Minibinder designs against a Micromonosporaceae acyl carrier protein

The target was an acyl carrier protein from Micromonosporaceae, possibly a single domain of it.

Target sequence: MSTDLQTMVRDRIAQVLTDVTPAELDMSADLADQYGLTSLNKVLLVMSVCDESGVDVAHFTEQDVAAVRSGDDLVTALTAHQGAVA

Starting minibinder: PSEEERRRERRERLEREIRIGAEDLYDRFRGIVRLARSPGGDPEEVERALRALPHYRPLMIFFMAKEYDVTEEEVAEMLGEALEEVKREREPQQ

Predicted complex (target, then binder):
Amino acid sequence: MSTDLQTMVRDRIAQVLTDVTPAELDMSADLADQYGLTSLNKVLLVMSVCDESGVDVAHFTEQDVAAVRSGDDLVTALTAHQGAVA
Amino acid sequence: PSEEERRRERRERLEREIRIGAEDLYDRFRGIVRLARSPGGDPEEVERALRALPHYRPLMIFFMAKEYDVTEEEVAEMLGEALEEVKREREPQQ
Repeated sequence: MSTDLQTMVRDRIAQVLTDVTPAELDMSADLADQYGLTSLNKVLLVMSVCDESGVDVAHFTEQDVAAVRSGDDLVTALTAHQGAVA
Repeated sequence: PSEEERRRERRERLEREIRIGAEDLYDRFRGIVRLARSPGGDPEEVERALRALPHYRPLMIFFMAKEYDVTEEEVAEMLGEALEEVKREREPQQ
């Protein structure tokens, strides 16, 4: 099972959102639309998951952050950047 | 709620988020200092953190300005003022 990154992302999203547990979180849902994620909280989320995963946040442009809408999007973005880390 | 109340609530939310962002930036800065002072600290981890730090503030400014329909200059000013407040609160008597 290769879902450690997905589990970490799920946990960090639940930490940022109120009243949502990791188990309840829909990873395919638009976080702003379904859970009220603010733009600041999205930035903090990206920073947090980069710290945890070892991905350098410098790889995330404003456009990259804007493109992240769901938990699944974030896992995909981290996976892509982990492959580029040397 | 009236349109005036909605504007007031939006501004108050911006102010709260500015403070949250300032606290996060300060905490991350203090974390880097702590790591750099650690006897067994990993120099590569410190370097990664220092390289990442300049990217946090511009991202916060960009997205908050867009969400709250204010200029990046105003957000930057608000964030800078909040950072100074956080610093004073957590480093008294200086």

All structures and binding effects here are model predictions, and experiments might show something different.

The first design carried R28S+Y56S, and its predicted binding was greatly diminished. In the parent, the starting binder, R28 on helix 1 lay against the target's M47 and formed a salt bridge with its D51, while Y56 on helix 2 covered the target's M47 and V57. The double mutant could not be placed reliably on the target. Shortening both side chains around M47 may have removed too much support, but the loss could not be assigned to either edit.

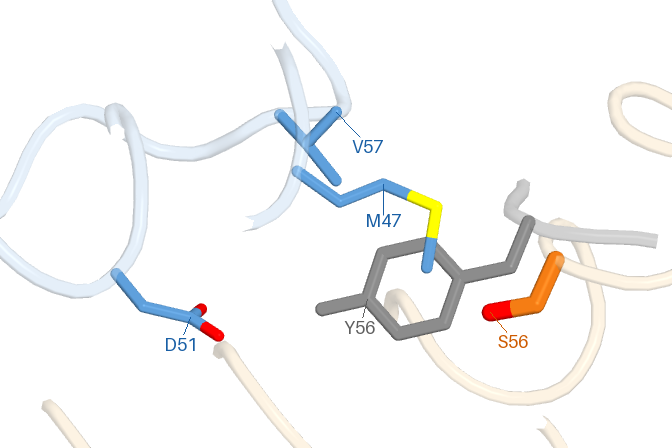
Y56S laid onto the parent's pose near target M47, D51 and V57, with the old side chain gray, the new one orange and target residues blue. Throughout, dashed lines are the polar contacts of just the one model drawn; the text goes by what most predictions agree on, which may be fewer bonds.

Carrying R28Q+E67D, the binder was expected to attach far less firmly, and its position on the target was uncertain. Glutamine lacked the charge for the salt bridge to target D51. On binder helix 2, E67 had touched the target's T38 and S39 and hydrogen-bonded to S39, including its backbone. Aspartate kept that charge with a shorter reach, and its effect could not be separated from that of R28Q.

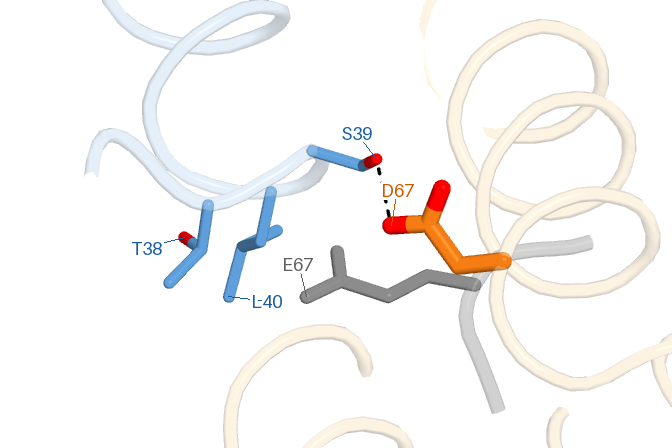
E67D beside target T38, S39 and L40.

Applied to the parent, D24A favored predicted binding. D24, on binder helix 1, had rested against the target's L44, whereas alanine only grazed L44 and M47. Nearby, binder R28 settled against target D51, and binder M60 traded its contact with target M47 for one with V43. The gain plausibly came from removing a carboxylate from a hydrophobic surface, where it would shed water without finding a partner. This design became the parent.

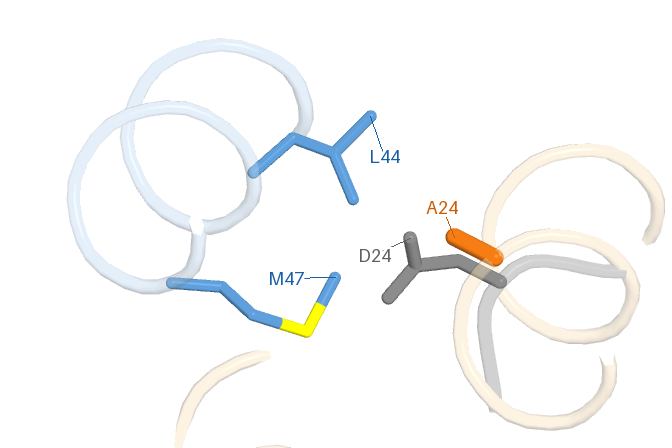
D24A facing target L44 and M47.

The binder with Y56N+E67F was predicted to underperform the parent by a wide margin, and no dependable bound arrangement emerged. Asparagine replaced the ring that lay over the target's M47 and V57, and phenylalanine could not make the hydrogen bonds that E67 had made to target S39. Losing that polar attachment was a plausible cause, although the paired edits left this open.

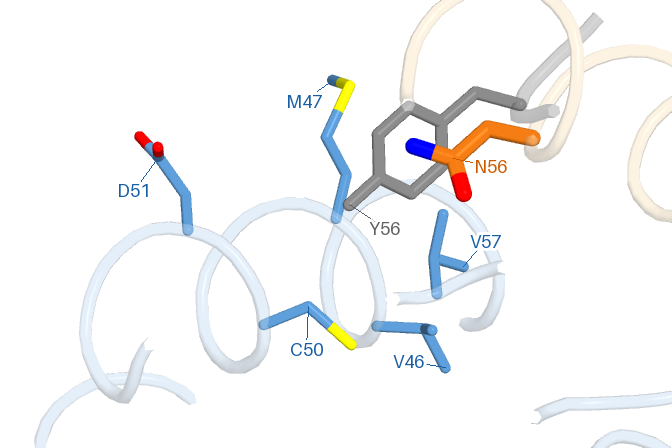
Y56N laid onto the parent's pose among target V46, M47, C50, D51 and V57.

With M60I+E67D, modelled affinity increased relative to the parent. Isoleucine, on binder helix 2, met the same target residues as methionine had, L40 and V43. D67 kept a hydrogen bond to target S39 but gave up the backbone bond and the close packing there. Elsewhere, binder A24 closed onto target L44 and binder F63 onto S39. A less flexible hydrophobic side chain may have seated the helices better, but neither edit was tested alone. Both were carried forward, which showed that aspartate could be tolerated at binder position 67.

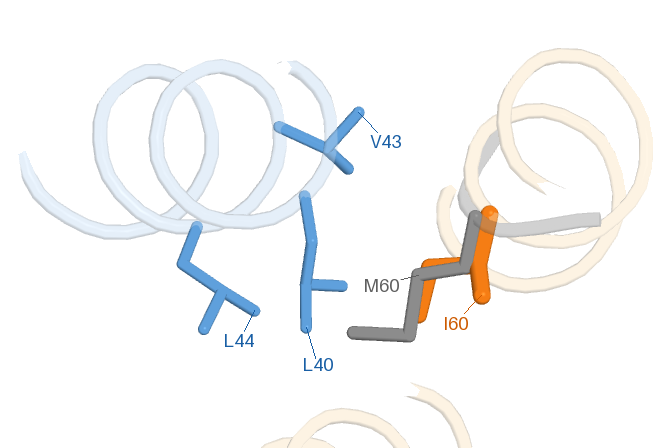
M60I against target L40, V43 and L44.

A52Q left the binder about as potent as the parent in predicted binding. A52, on binder helix 2, had only brushed the target's loop residue D56 and its neighbor V57, and the longer glutamine rested against both. The added contact brought no evident benefit, perhaps because it cost a flexible polar side chain some freedom and water. The edit was not kept.

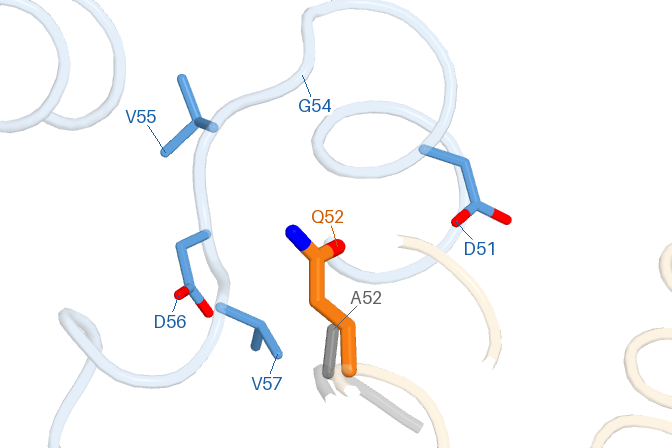
A52Q near target D51 and the stretch from G54 to V57.

The next mutant was Y56S+P58G, and its predicted binding was enhanced. Serine kept the tyrosine's contact with target M47 but no longer reached V57. Binder P58, also on helix 2, had skimmed target E62, and glycine made no lasting contact. The notable changes lay next door: binder H55 gained hydrogen bonds to the backbone of the target's V57 and F60, and binder F63 gained contact with target E62, while R28 left M47.

Removing a bulky ring and a rigid proline may together have let H55 approach the target backbone. Y56S had also been in the first design, so its value might have depended on the accompanying edits, or R28S might have caused that earlier loss. Both edits entered the parent.

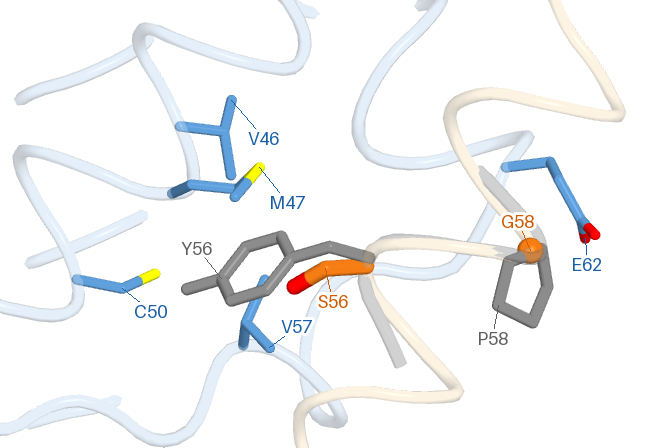
Y56S+P58G with target V46, M47, C50, V57 and E62.

Carrying H55N+F62L, the binder was predicted to hold the target much less firmly. H55 had lain against the target's V57 and A58 and bonded to the backbone of V57 and F60, but asparagine kept only the A58 contact. Further along helix 2, leucine scarcely reached target E62, on which F62 had rested. Binder L59 also lost E62, and the return of R28 to target M47 did not compensate. Asparagine can form hydrogen bonds but may have been too short here, and the smaller residue at 62 could have added to the loss.

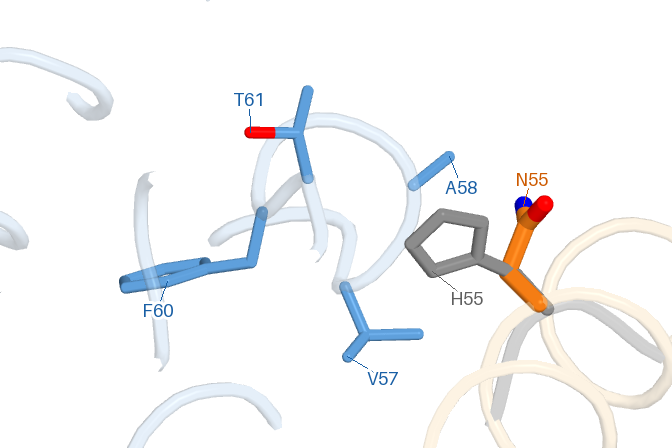
H55N beside target V57, A58, F60 and T61.

Applied to this newer parent, A52Q was again neutral for computed binding. Glutamine once more turned a faint touch on the target's D56 and V57 into fuller contact. The same result in two backgrounds suggested that filling this spot with glutamine offered little, and alanine stayed.

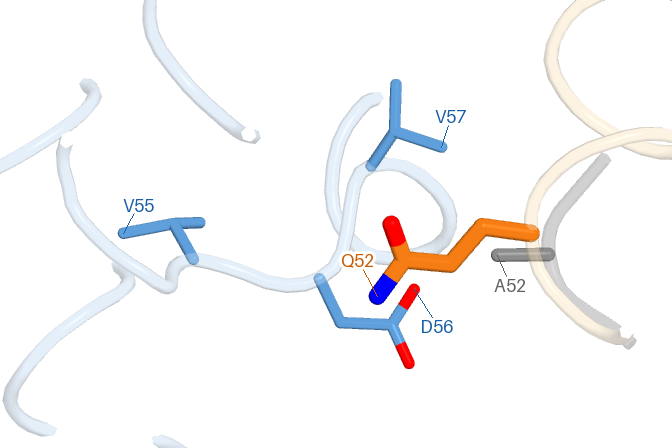
A52Q next to target V55, D56 and V57.

The binder with F63D fell far below the parent in predicted binding. F63, on helix 2, had sat among the target's S39, V43, E62, V65 and A66, bridging two helical segments. Aspartate reached only V43, although binder R28 regained target M47. As a single edit, this tied the loss directly to position 63. The likely reasons were the missing ring surface and a negative charge placed in a largely nonpolar site bordered by the acidic E62.

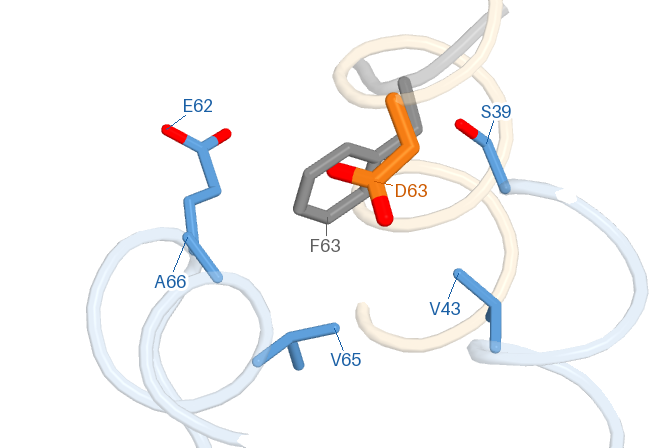
F63D among target S39, V43, E62, V65 and A66.

For the variant A52M+I60S, computed affinity decreased sharply, and no trustworthy complex was obtained. Methionine added bulk where A52 had made only light contact with the target's D56 and V57. Serine removed the hydrophobic side chain that in this parent lay on target L40. Since position 52 had accepted glutamine, I60S was the likelier cause, though methionine was never tested by itself.

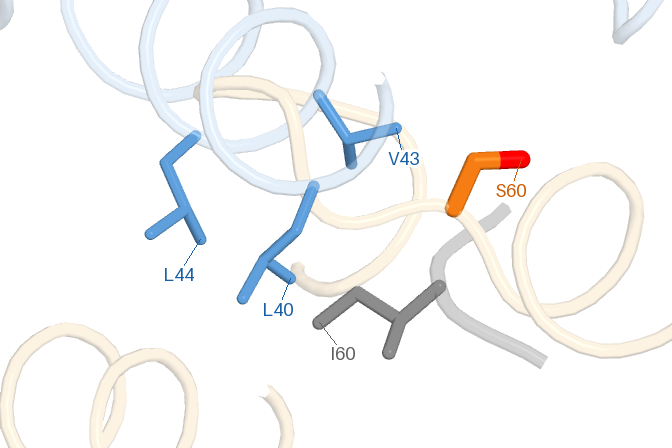
I60S laid onto the parent's pose near target L40, V43 and L44.

F63R+M64A rendered the binder far less potent in the prediction, with no well-defined placement on the target. Arginine put a flexible, charged side chain where the ring had covered the target's V43, V65 and A66, and alanine cut back the neighboring helix 2 residue that had touched target L40. Any attraction between arginine and target E62 was evidently not enough to offset the two changes.

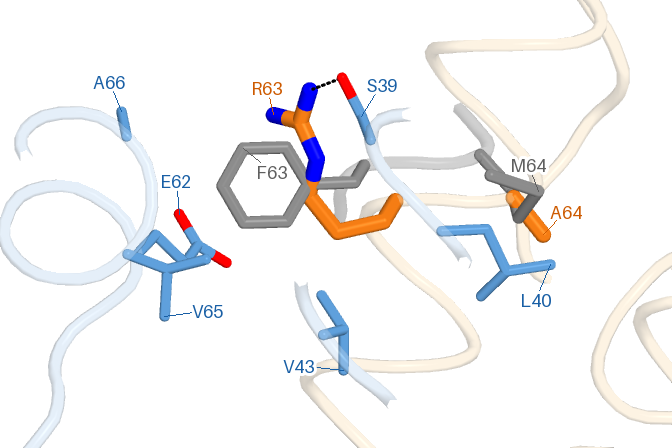
F63R+M64A with target S39, L40, V43, E62, V65 and A66.

In the mutant E17L+F63H, predicted binding was greatly diminished. Leucine, on binder helix 1, lay against target L40 just as E17 had. Histidine kept the target's V43 and V65 but lost S39, E62 and A66. The contacts therefore pointed toward F63H and suggested that a smaller, more polar ring was a poor substitute for phenylalanine, although E17L could have contributed.

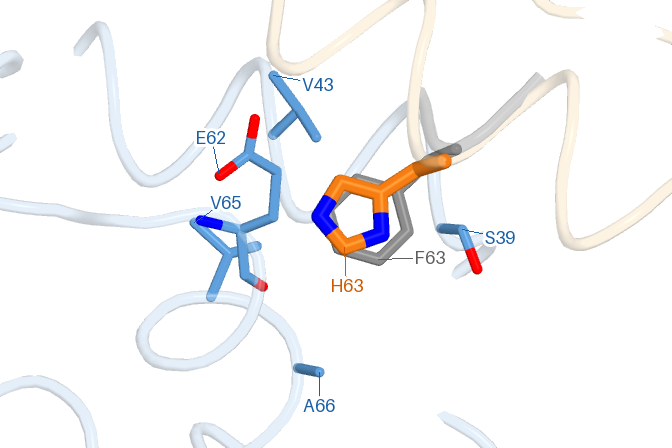
F63H among target S39, V43, E62, V65 and A66.

Carrying E15L, the binder was expected to attach about as firmly as the parent. Neither glutamate nor leucine at this helix 1 position made a persistent contact with the target, so the added hydrophobic surface apparently had nothing to bind. The parent was retained.

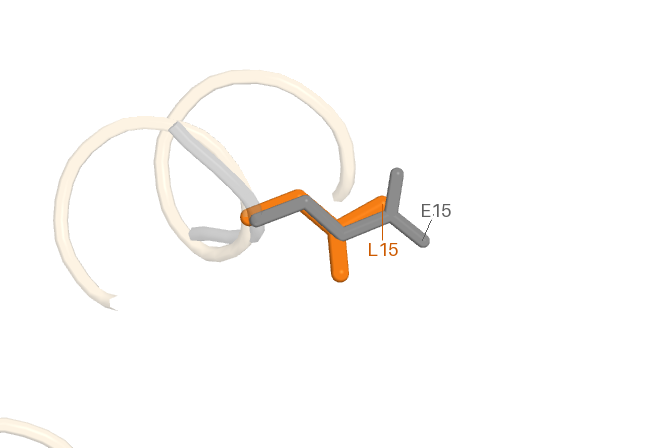
E15L, with no target residue close enough to be drawn.

Applied to the parent, M64L made little difference to predicted binding. Methionine had rested on target L40, and leucine touched it only lightly. Binder E17, I20 and I60 also met L40 in the parent, which may explain why a looser hydrophobic contact at 64 was tolerated. Methionine was kept.

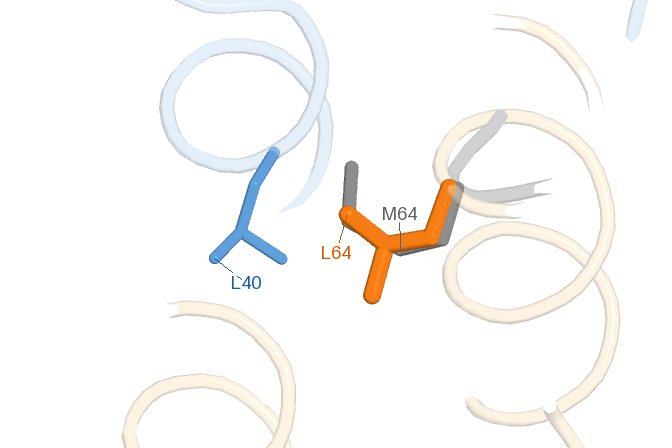
M64L beside target L40.

The binder with F63L+M64N was modelled as much weaker than the parent, and its bound position could not be established. Leucine preserved hydrophobic character at 63 but offered less surface for the site between the target's V43 and V65, while asparagine brought a polar group to the position facing target L40. The result agreed with a preference for phenylalanine at 63 without showing that leucine alone would have been harmful.

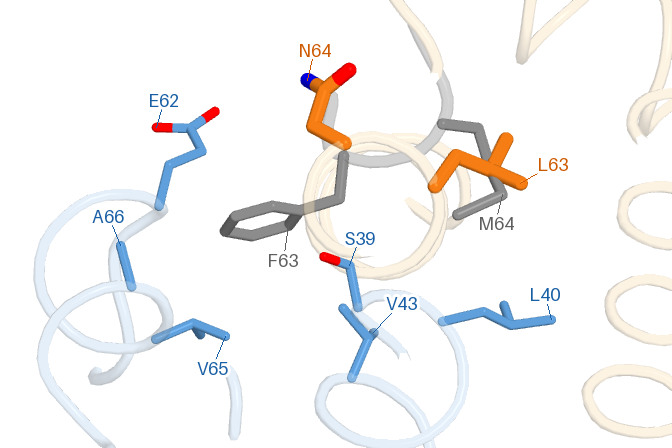
F63L+M64N laid onto the parent's pose near target S39, L40, V43, E62, V65 and A66.

With R28A+L59K, predicted affinity decreased relative to the parent, though less severely than in the other losses. Alanine gave up the salt bridge and contact with target D51. L59, on binder helix 2, had lain against the target's V43, E62 and V65. Lysine kept V43 and V65, left E62, and reached target V57 and F60, bonding to their backbone. Binder H55 meanwhile lost its bonds to those same residues and its packing on V57. Lysine thus appeared to displace histidine rather than add to it, and the loss could have come from that exchange, the missing salt bridge or both. Neither edit was kept.

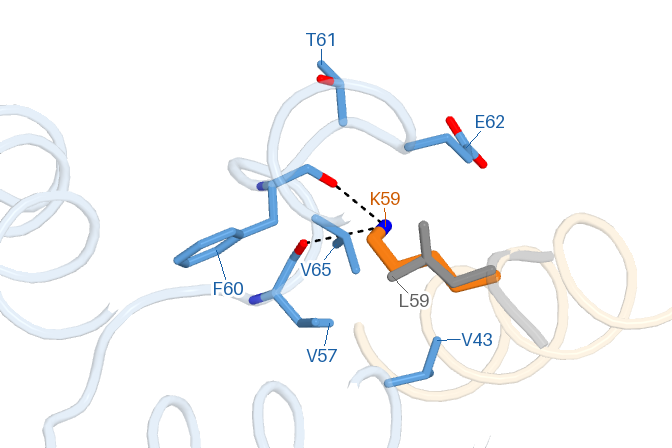
L59K among target V43, V57, F60, T61, E62 and V65.

The best design overall was therefore the starting binder with D24A+Y56S+P58G+M60I+E67D. It was predicted to bind far better than the start, and its interface was modelled with confidence.

Final minibinder: PSEEERRRERRERLEREIRIGAEALYDRFRGIVRLARSPGGDPEEVERALRALPHSRGLIIFFMAKDYDVTEEEVAEMLGEALEEVKREREPQQ

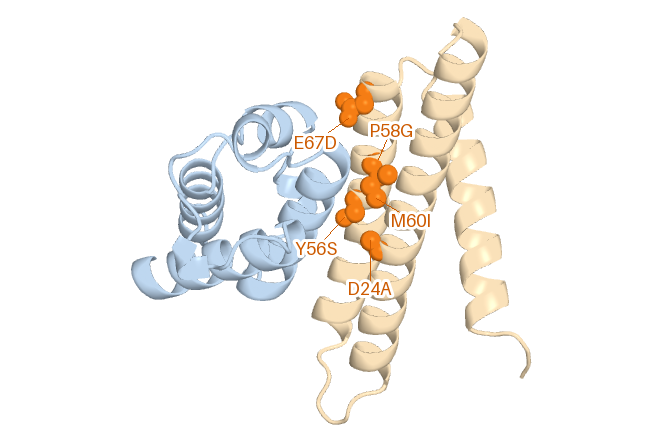
The whole final complex, with the target pale blue, the binder pale orange and the side chains that differ from the start as orange spheres.

For this target, the predictions favored hydrophobic coverage of L40, V43 and V65, flanked by well-placed polar contacts. The clearest preference was for phenylalanine at binder position 63, spanning the target's S39, V43, E62, V65 and A66, since every design that replaced it fared much worse. Beside it, the favored binder had leucine at 59 on target V43 and V65, isoleucine at 60 and the unchanged I20 on target L40, methionine or leucine at 64, and F62 against target E62. Facing target L44, binder position 24 did better with alanine than with aspartate.

The favored polar contacts were binder R28 with target D51, binder H55 with the backbone of target V57 and F60, and an acidic residue at binder position 67 with target S39. Every design that replaced R28 or H55, or removed the acid at 67, lost predicted binding, though always alongside another edit. Serine at binder position 56 and glycine at 58 were favored as a pair, apparently by making room for H55. The predictions argued against charged or polar residues at binder position 63 and, less directly, at 59, 60 and 64, and they showed no reward for glutamine at 52 or leucine at 15.